The target is a universal stress protein from Limnobacter.

Target sequence: MFTSILLATDASECSMAAAAKAVELAASSKAQLTVVYVSAPYFYLDKAEKAEFNKRSEETANKAFEQIKAMVPKRKMSADSVHTVIKQGKRPSTAILDVAKAAHADLIIMGSHGHSGLNRLMLGSVANEVVTQAKCAVLITK

Starting binder sequence: MVVYLFNRIRPPGAAPDEVINVRVLEAHYSEDGGRPTLQAVIRFSPDAEPEWTDFAVTEITELSDNVRFLEVTLADGYTAQAVVFDDD

A model of the two together, with the target as the first chain:
Amino acid sequence: MFTSILLATDASECSMAAAAKAVELAASSKAQLTVVYVSAPYFYLDKAEKAEFNKRSEETANKAFEQIKAMVPKRKMSADSVHTVIKQGKRPSTAILDVAKAAHADLIIMGSHGHSGLNRLMLGSVANEVVTQAKCAVLITK
Amino acid sequence: MVVYLFNRIRPPGAAPDEVINVRVLEAHYSEDGGRPTLQAVIRFSPDAEPEWTDFAVTEITELSDNVRFLEVTLADGYTAQAVVFDDD
Repeated sequence: MFTSILLATDASECSMAAAAKAVELAASSKAQLTVVYVSAPYFYLDKAEKAEFNKRSEETANKAFEQIKAMVPKRKMSADSVHTVIKQGKRPSTAILDVAKAAHADLIIMGSHGHSGLNRLMLGSVANEVVTQAKCAVLITK
Repeated sequence: MVVYLFNRIRPPGAAPDEVINVRVLEAHYSEDGGRPTLQAVIRFSPDAEPEWTDFAVTEITELSDNVRFLEVTLADGYTAQAVVFDDD
């Protein structure tokens, strides 16, 4: 039975479908839920461009967090059991694995693809790296 | 109904953290004939071909009206876990 679940999201439709499963499983297991928003890494941006990108990413993350918190069944899960984290500018798989370790997660839930899901028949690169490197169970939703 | 087999398979007699990390491509749950079974397509290593793998369900825990947690096993005593999300 799980006690600490990490949901990774980049606010894409694929990752938000994963969010619904994560909330349902966390509520039914009475587990803590940590939601990490991971922005795309950036290259070739100057200081002002990075600041603007980070501001937009934070706004996107907060909207996703509100949507996910709205899924929390009030009768079976306390809002105090949901924690949110924003990670920007890092390789997404590294960010996800670092937060999982810090949260003592025994399960990572994520979608198969992010915003750039170029081939729906293949696992996205972030999900593939997480499945390969995680020290806990990983659930990939489609 | 949606079924997920978790990507960690435990060898018989292994410590709780001694697991084989696999890639699960598909999972299917059935109760035909009243006996629950789980079939999955699994890649057991990065270079291996995917294999159809049949699991017996040894324990079912109903976490809620919509969520069931499964303990499953292979003939050799390897164990794994799965979750079923019902559409109720």

Every structure here is a prediction, and every outcome is inferred from those structures rather than measured.

## Mutant 1

Problem: What happens when the binder takes F to W at position 6, V to L at 67 and F to L at 69?

Solution: The mutant scores far below the parent sequence, the best design so far, and has no reliable pose. In the parent, F6 rests against target F2, L107, A137 and L139, V67 against E24 and S28, and F69 against M1 and F2. Reshaping these side chains may spoil the fit, but none can be blamed individually.

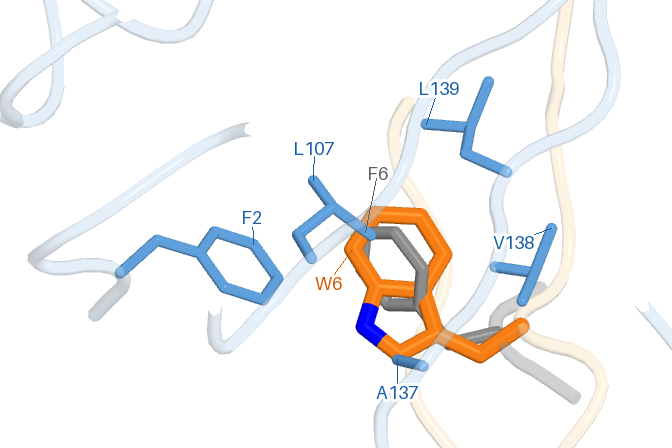
F to W at position 6 near target F2, L107, A137 and L139, with the old side chain gray, the new orange and target residues blue. The close-ups each come from a single predicted structure, whose polar contacts are dashed; the discussion ignores those that don't recur across predictions.

## Mutant 2

Problem: How does the binder fare with N to L at position 7, S to A at 64 and V to L at 83?

Solution: The modelled interaction gets much weaker, and the pose is uncertain. Loop residue N7 hydrogen-bonds to the backbone of target V138, which a leucine side chain cannot do. That is a plausible cause, though S64 and V83, which only graze the target, change too.

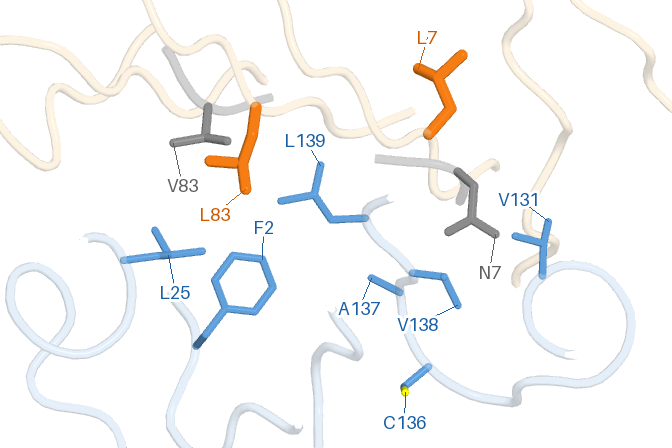
N to L at position 7 and V to L at 83, near target L25, V131, V138 and L139.

## Mutant 3

Problem: What does T to V at strand position 73 do?

Solution: It scores level with the parent sequence, which stays. Neither side chain keeps contact with the target, and the loss of binder F6's contact with target A137 and T61's with M1 has no evident cost.

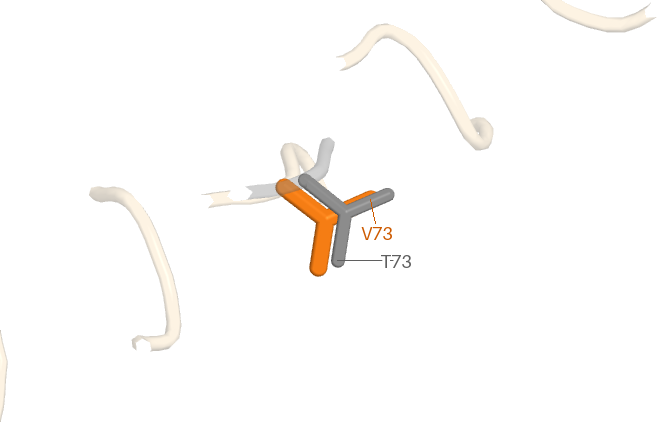
T to V at position 73, with no target residue close enough to draw.

## Mutant 4

Problem: What follows from F to H at position 6?

Solution: The mutant falls far below the parent sequence and has no dependable pose. Histidine keeps a ring but adds polar nitrogens, which probably suit the hydrophobic patch of target F2, L107, A137 and L139 poorly.

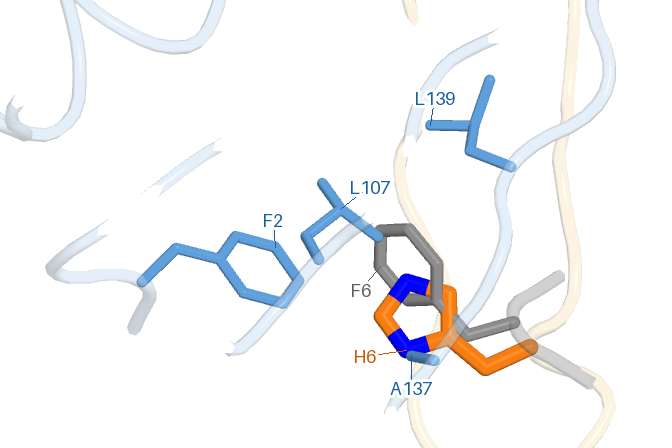
F to H at position 6, beside target F2, L107, A137 and L139.

## Mutant 5

Problem: What is the effect of F to R at strand position 85?

Solution: A much weaker modelled interaction results, with no trustworthy pose. F85 lies against K21 and E24 on a target helix. Their charges might seem to invite arginine, but their side chains also have hydrocarbon stems, which a nonpolar ring probably covers better.

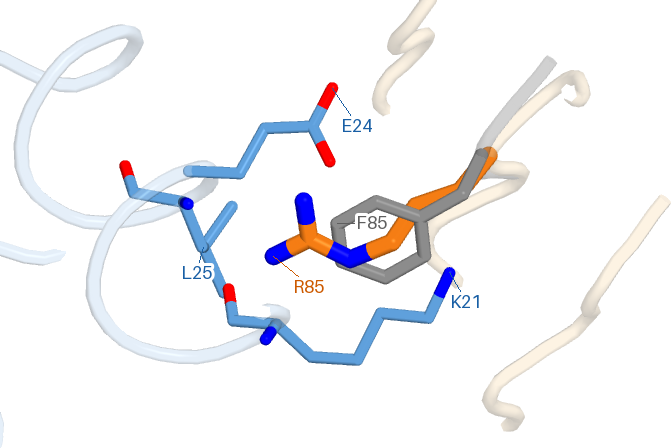
F to R at position 85, overlaid on the parent's pose near target K21, E24 and L25.

## Mutant 6

Problem: How does the binder respond to R to F at position 8, R to F at 23 and F to Q at 85?

Solution: It scores far below the parent sequence and cannot be placed reliably. Phenylalanine cannot make R8's hydrogen bond to the backbone of target K135, or R23's to N128, and position 85 loses its ring. Any of these could contribute.

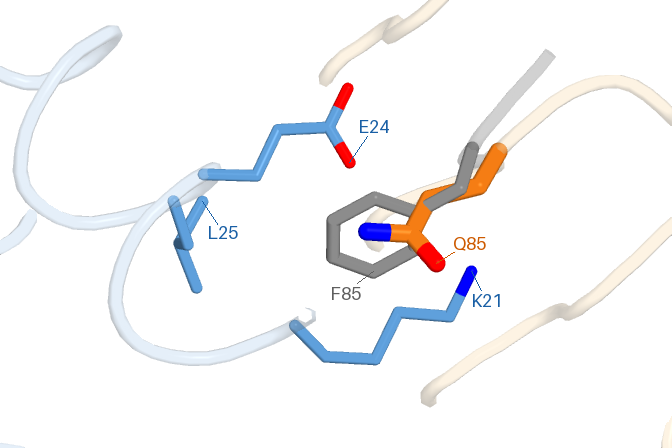
F to Q at position 85, overlaid on the parent's pose near target K21, E24 and L25.

## Mutant 7

Problem: What comes of Y to A at position 4, F to L at 6 and R to A at 23?

Solution: The modelled interaction is essentially unchanged, so the parent sequence stays. Binder L6 keeps the hydrophobic partners of F6, suggesting that a ring is unnecessary there. A4 retains target L139 but loses T141, and A23 gives up the bond to N128. New contacts, from binder V2 to target K21 and N7 to V131, may compensate.

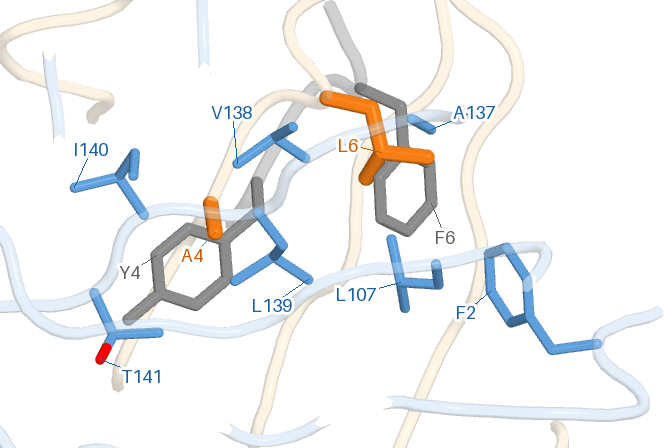
F to L at position 6 and Y to A at 4, near target F2, A137, L139 and T141.

## Mutant 8

Problem: Where do S to L at position 64, N to K at 66 and F to Y at 69 leave the binder?

Solution: It scores below the parent sequence, with an uncertain pose. S64 and N66 only brush target S28 and E24, whereas F69 lies against M1 and F2. A hydroxyl may be unwelcome among those nonpolar residues, but this mutant does not isolate it.

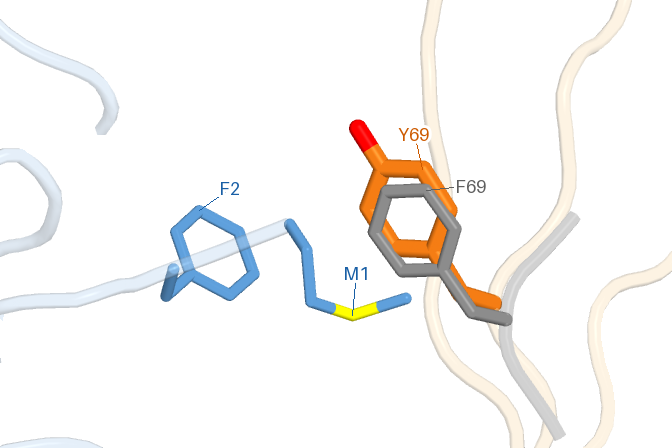
F to Y at position 69, beside target M1 and F2.

## Mutant 9

Problem: What happens with F to V at position 6, R to Y at 23 and I to V at 42?

Solution: The modelled interaction gets much stronger, and this mutant becomes the parent sequence. Binder Y23 trades arginine's bond to target N128 for one to T132, and lies across L123, V131 and T132. Tyrosine's ring and hydroxyl seem suited to this partly polar surface.

The smaller V6 keeps only target A137, and position 42 remains out of contact. Binder N7 gains a backbone-to-backbone hydrogen bond with target V138, while Y4 reaches K21 and V83 reaches L25. The credit belongs to the substitutions together.

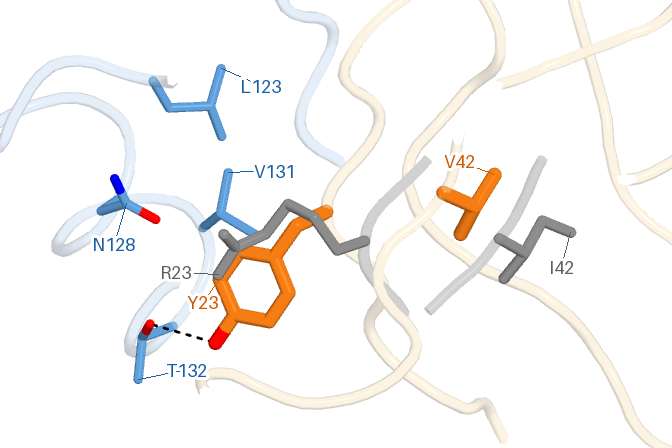
R to Y at position 23 and I to V at 42, with target L123, N128, V131 and T132.

## Mutant 10

Problem: Does T to E at strand position 61 change anything?

Solution: The mutant scores about the same as the parent sequence and is set aside. Both side chains merely skim target M1, so this edge of the interface appears to tolerate a charge.

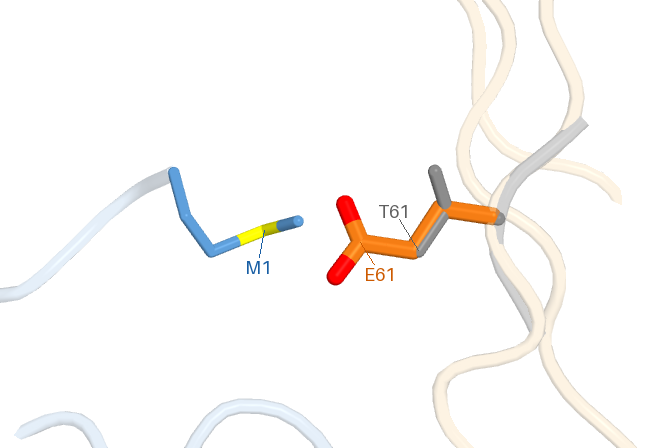
T to E at position 61, near target M1.

## Mutant 11

Problem: What does V to Q at loop position 22 do?

Solution: The modelled interaction gets weaker. Either residue only grazes target V131, but neighboring binder Y23 loses its packing against T132. That may outweigh a new contact between binder F85 and target L25.

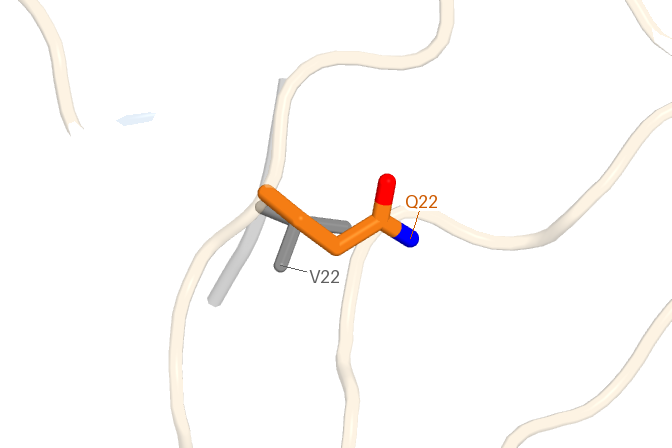
V to Q at position 22, with no target residue close enough to draw.

## Mutant 12

Problem: How does V to Y at loop position 19 fare?

Solution: It scores above the parent sequence and replaces it. Neither residue has lasting contact with the target, so the effect is probably indirect. Binder N21 gains hydrogen bonds to the backbones of target V131 and A134, and S64 bonds to S28, while R8 releases K135 and C136.

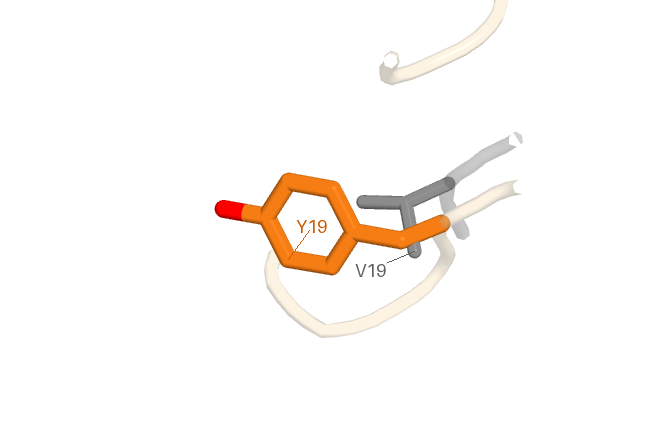
V to Y at position 19, with no target residue close enough to draw.

## Mutant 13

Problem: What follows from Y to N at strand position 23?

Solution: The modelled interaction gets far weaker. The short N23 hardly reaches target L123 and N128, losing tyrosine's packing and its bond to T132. A new bond from binder N21 to the T132 backbone does not make up for it. This supports an important role for Y23 in this parent.

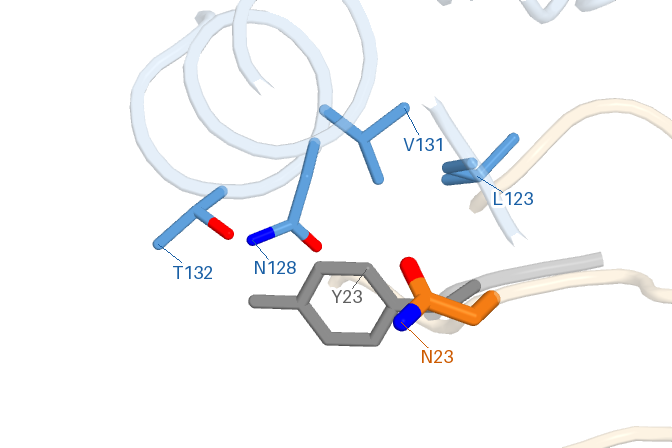
Y to N at position 23, near target L123, N128, V131 and T132.

## Mutant 14

Problem: What is the effect of F to N at position 85?

Solution: The mutant lands far below the parent sequence, without a reliable pose. F85 by now covers target L25 as well as K21 and E24, and a small polar amide probably cannot replace that surface.

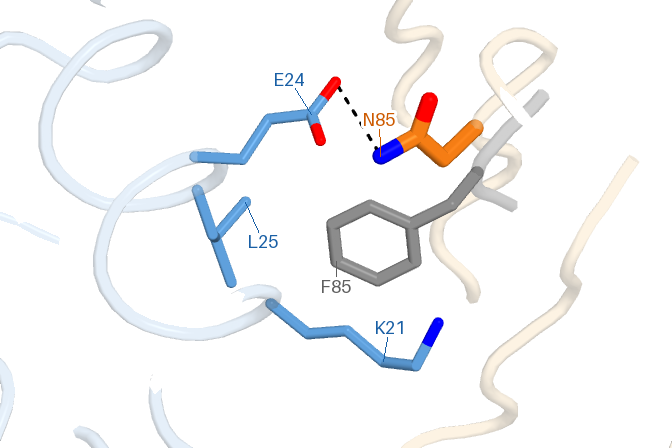
F to N at position 85, near target K21, E24 and L25.

## Mutant 15

Problem: What comes of V to I at position 22, R to K at 43 and F to I at 69?

Solution: The modelled interaction holds steady, and the parent sequence stays. Binder I22 still grazes target V131, K43 loses arginine's bond to N128, and I69 only brushes F2 and L25. Binder V83 leaves target L25, while the binder's own L25 gains target L121. The lost contacts seem dispensable, at least in this combination.

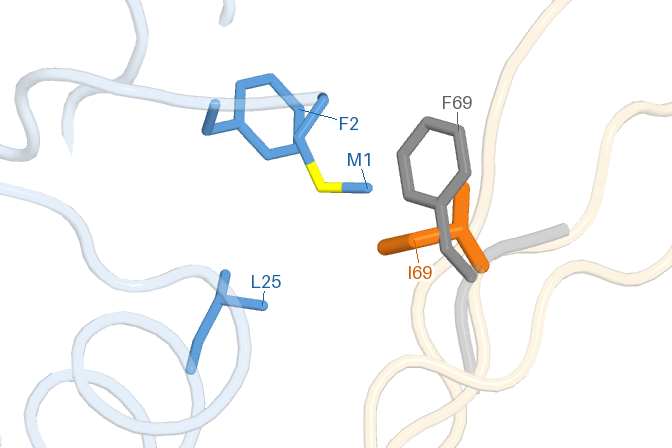
F to I at position 69, near target M1, F2 and L25.

## Mutant 16

Problem: How does the binder respond to R to K at strand position 8?

Solution: It scores far below the parent sequence. Yet K8 keeps the charge and the contact with target A137, and adds bonds to the A134 and C136 backbones. Binder L25 also gains target L121 and M122. Binder N21 does lose its bond to A134, but the contacts do not explain so large a drop.

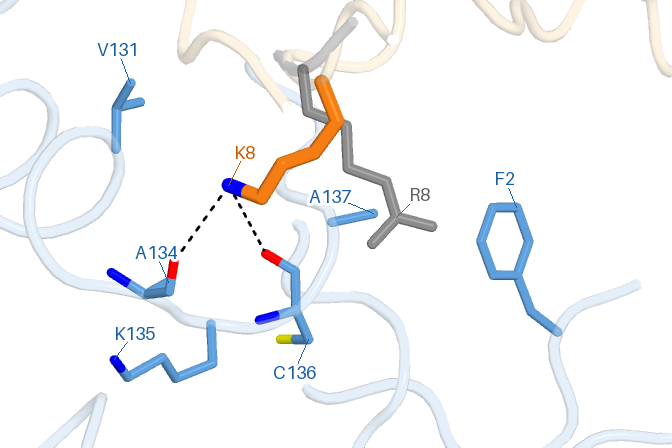
R to K at position 8, near target A134, K135, C136 and A137.

## Mutant 17

Problem: What does F to Y at position 85 do?

Solution: The mutant scores on a par with the parent sequence, which is kept. Y85 still lies against target K21 and E24, and adds a bond to the K21 backbone. It no longer covers target L25, and binder S64 loses its bond to S28. Keeping the six-membered ring appears to be enough.

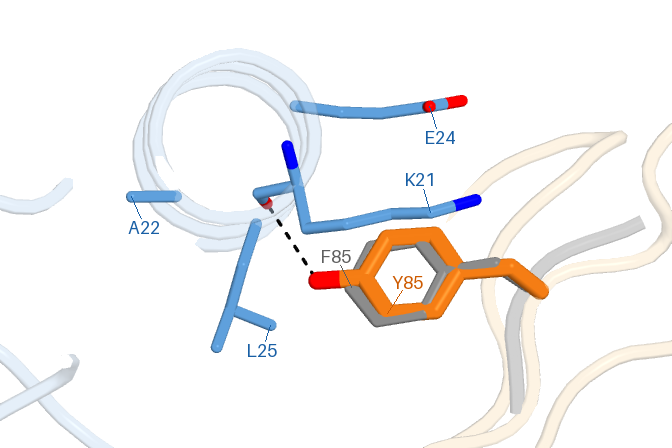
F to Y at position 85, near target K21, A22, E24 and L25.

## Mutant 18

Problem: What happens with F to H at position 85?

Solution: The modelled interaction gets much weaker, and the pose is uncertain. Histidine's smaller, more polar ring probably covers target K21, E24 and L25 less well than phenylalanine does.

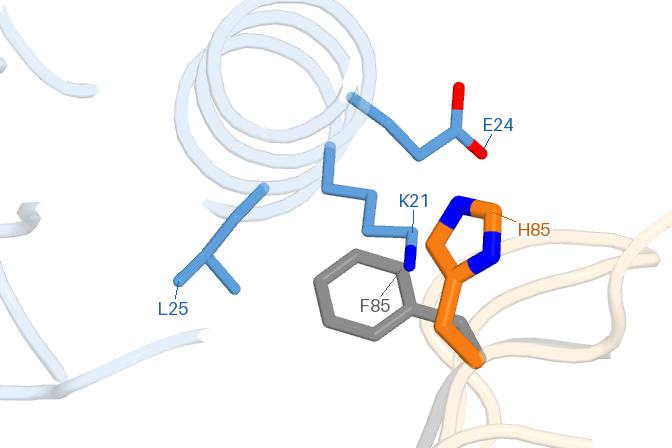
F to H at position 85, near target K21, E24 and L25.

## What the predictions favor

The best design is mutant 12, which scores far above the start and has a confidently predicted interface. It carries F to V at position 6, V to Y at 19, R to Y at 23 and I to V at 42.

Final binder sequence: MVVYLVNRIRPPGAAPDEYINVYVLEAHYSEDGGRPTLQAVVRFSPDAEPEWTDFAVTEITELSDNVRFLEVTLADGYTAQAVVFDDD

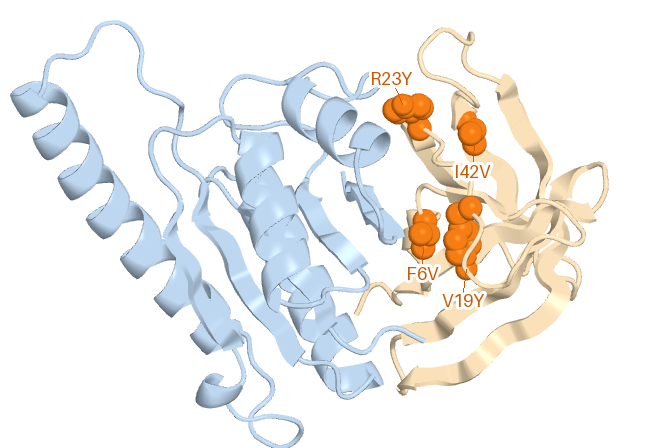
The final complex, with the target pale blue, the binder pale orange and side chains that differ from the start as orange spheres.

The predictions favor nonpolar packing at one end of the interface. Binder position 85 wants phenylalanine or tyrosine against the target helix bearing K21 and E24. Nearby, binder L63, V67 and F69 cover target M1, F2, E24 and S28, though mutant 15 suggests that position 69 has some latitude.

Along the target strand from A137 to T141, the models favor a hydrophobic residue at binder position 6, where valine suffices, and arginine at 8. Binder Y4 packs against this strand, and N7 and N21 supply hydrogen bonds to the target backbone. Position 23 does best with tyrosine across target L123, V131 and T132, and tyrosine at 19 seems to help indirectly.

The predictions argue against histidine at binder position 6, lysine at 8, glutamine at 22, asparagine at 23, and arginine, asparagine or histidine at 85.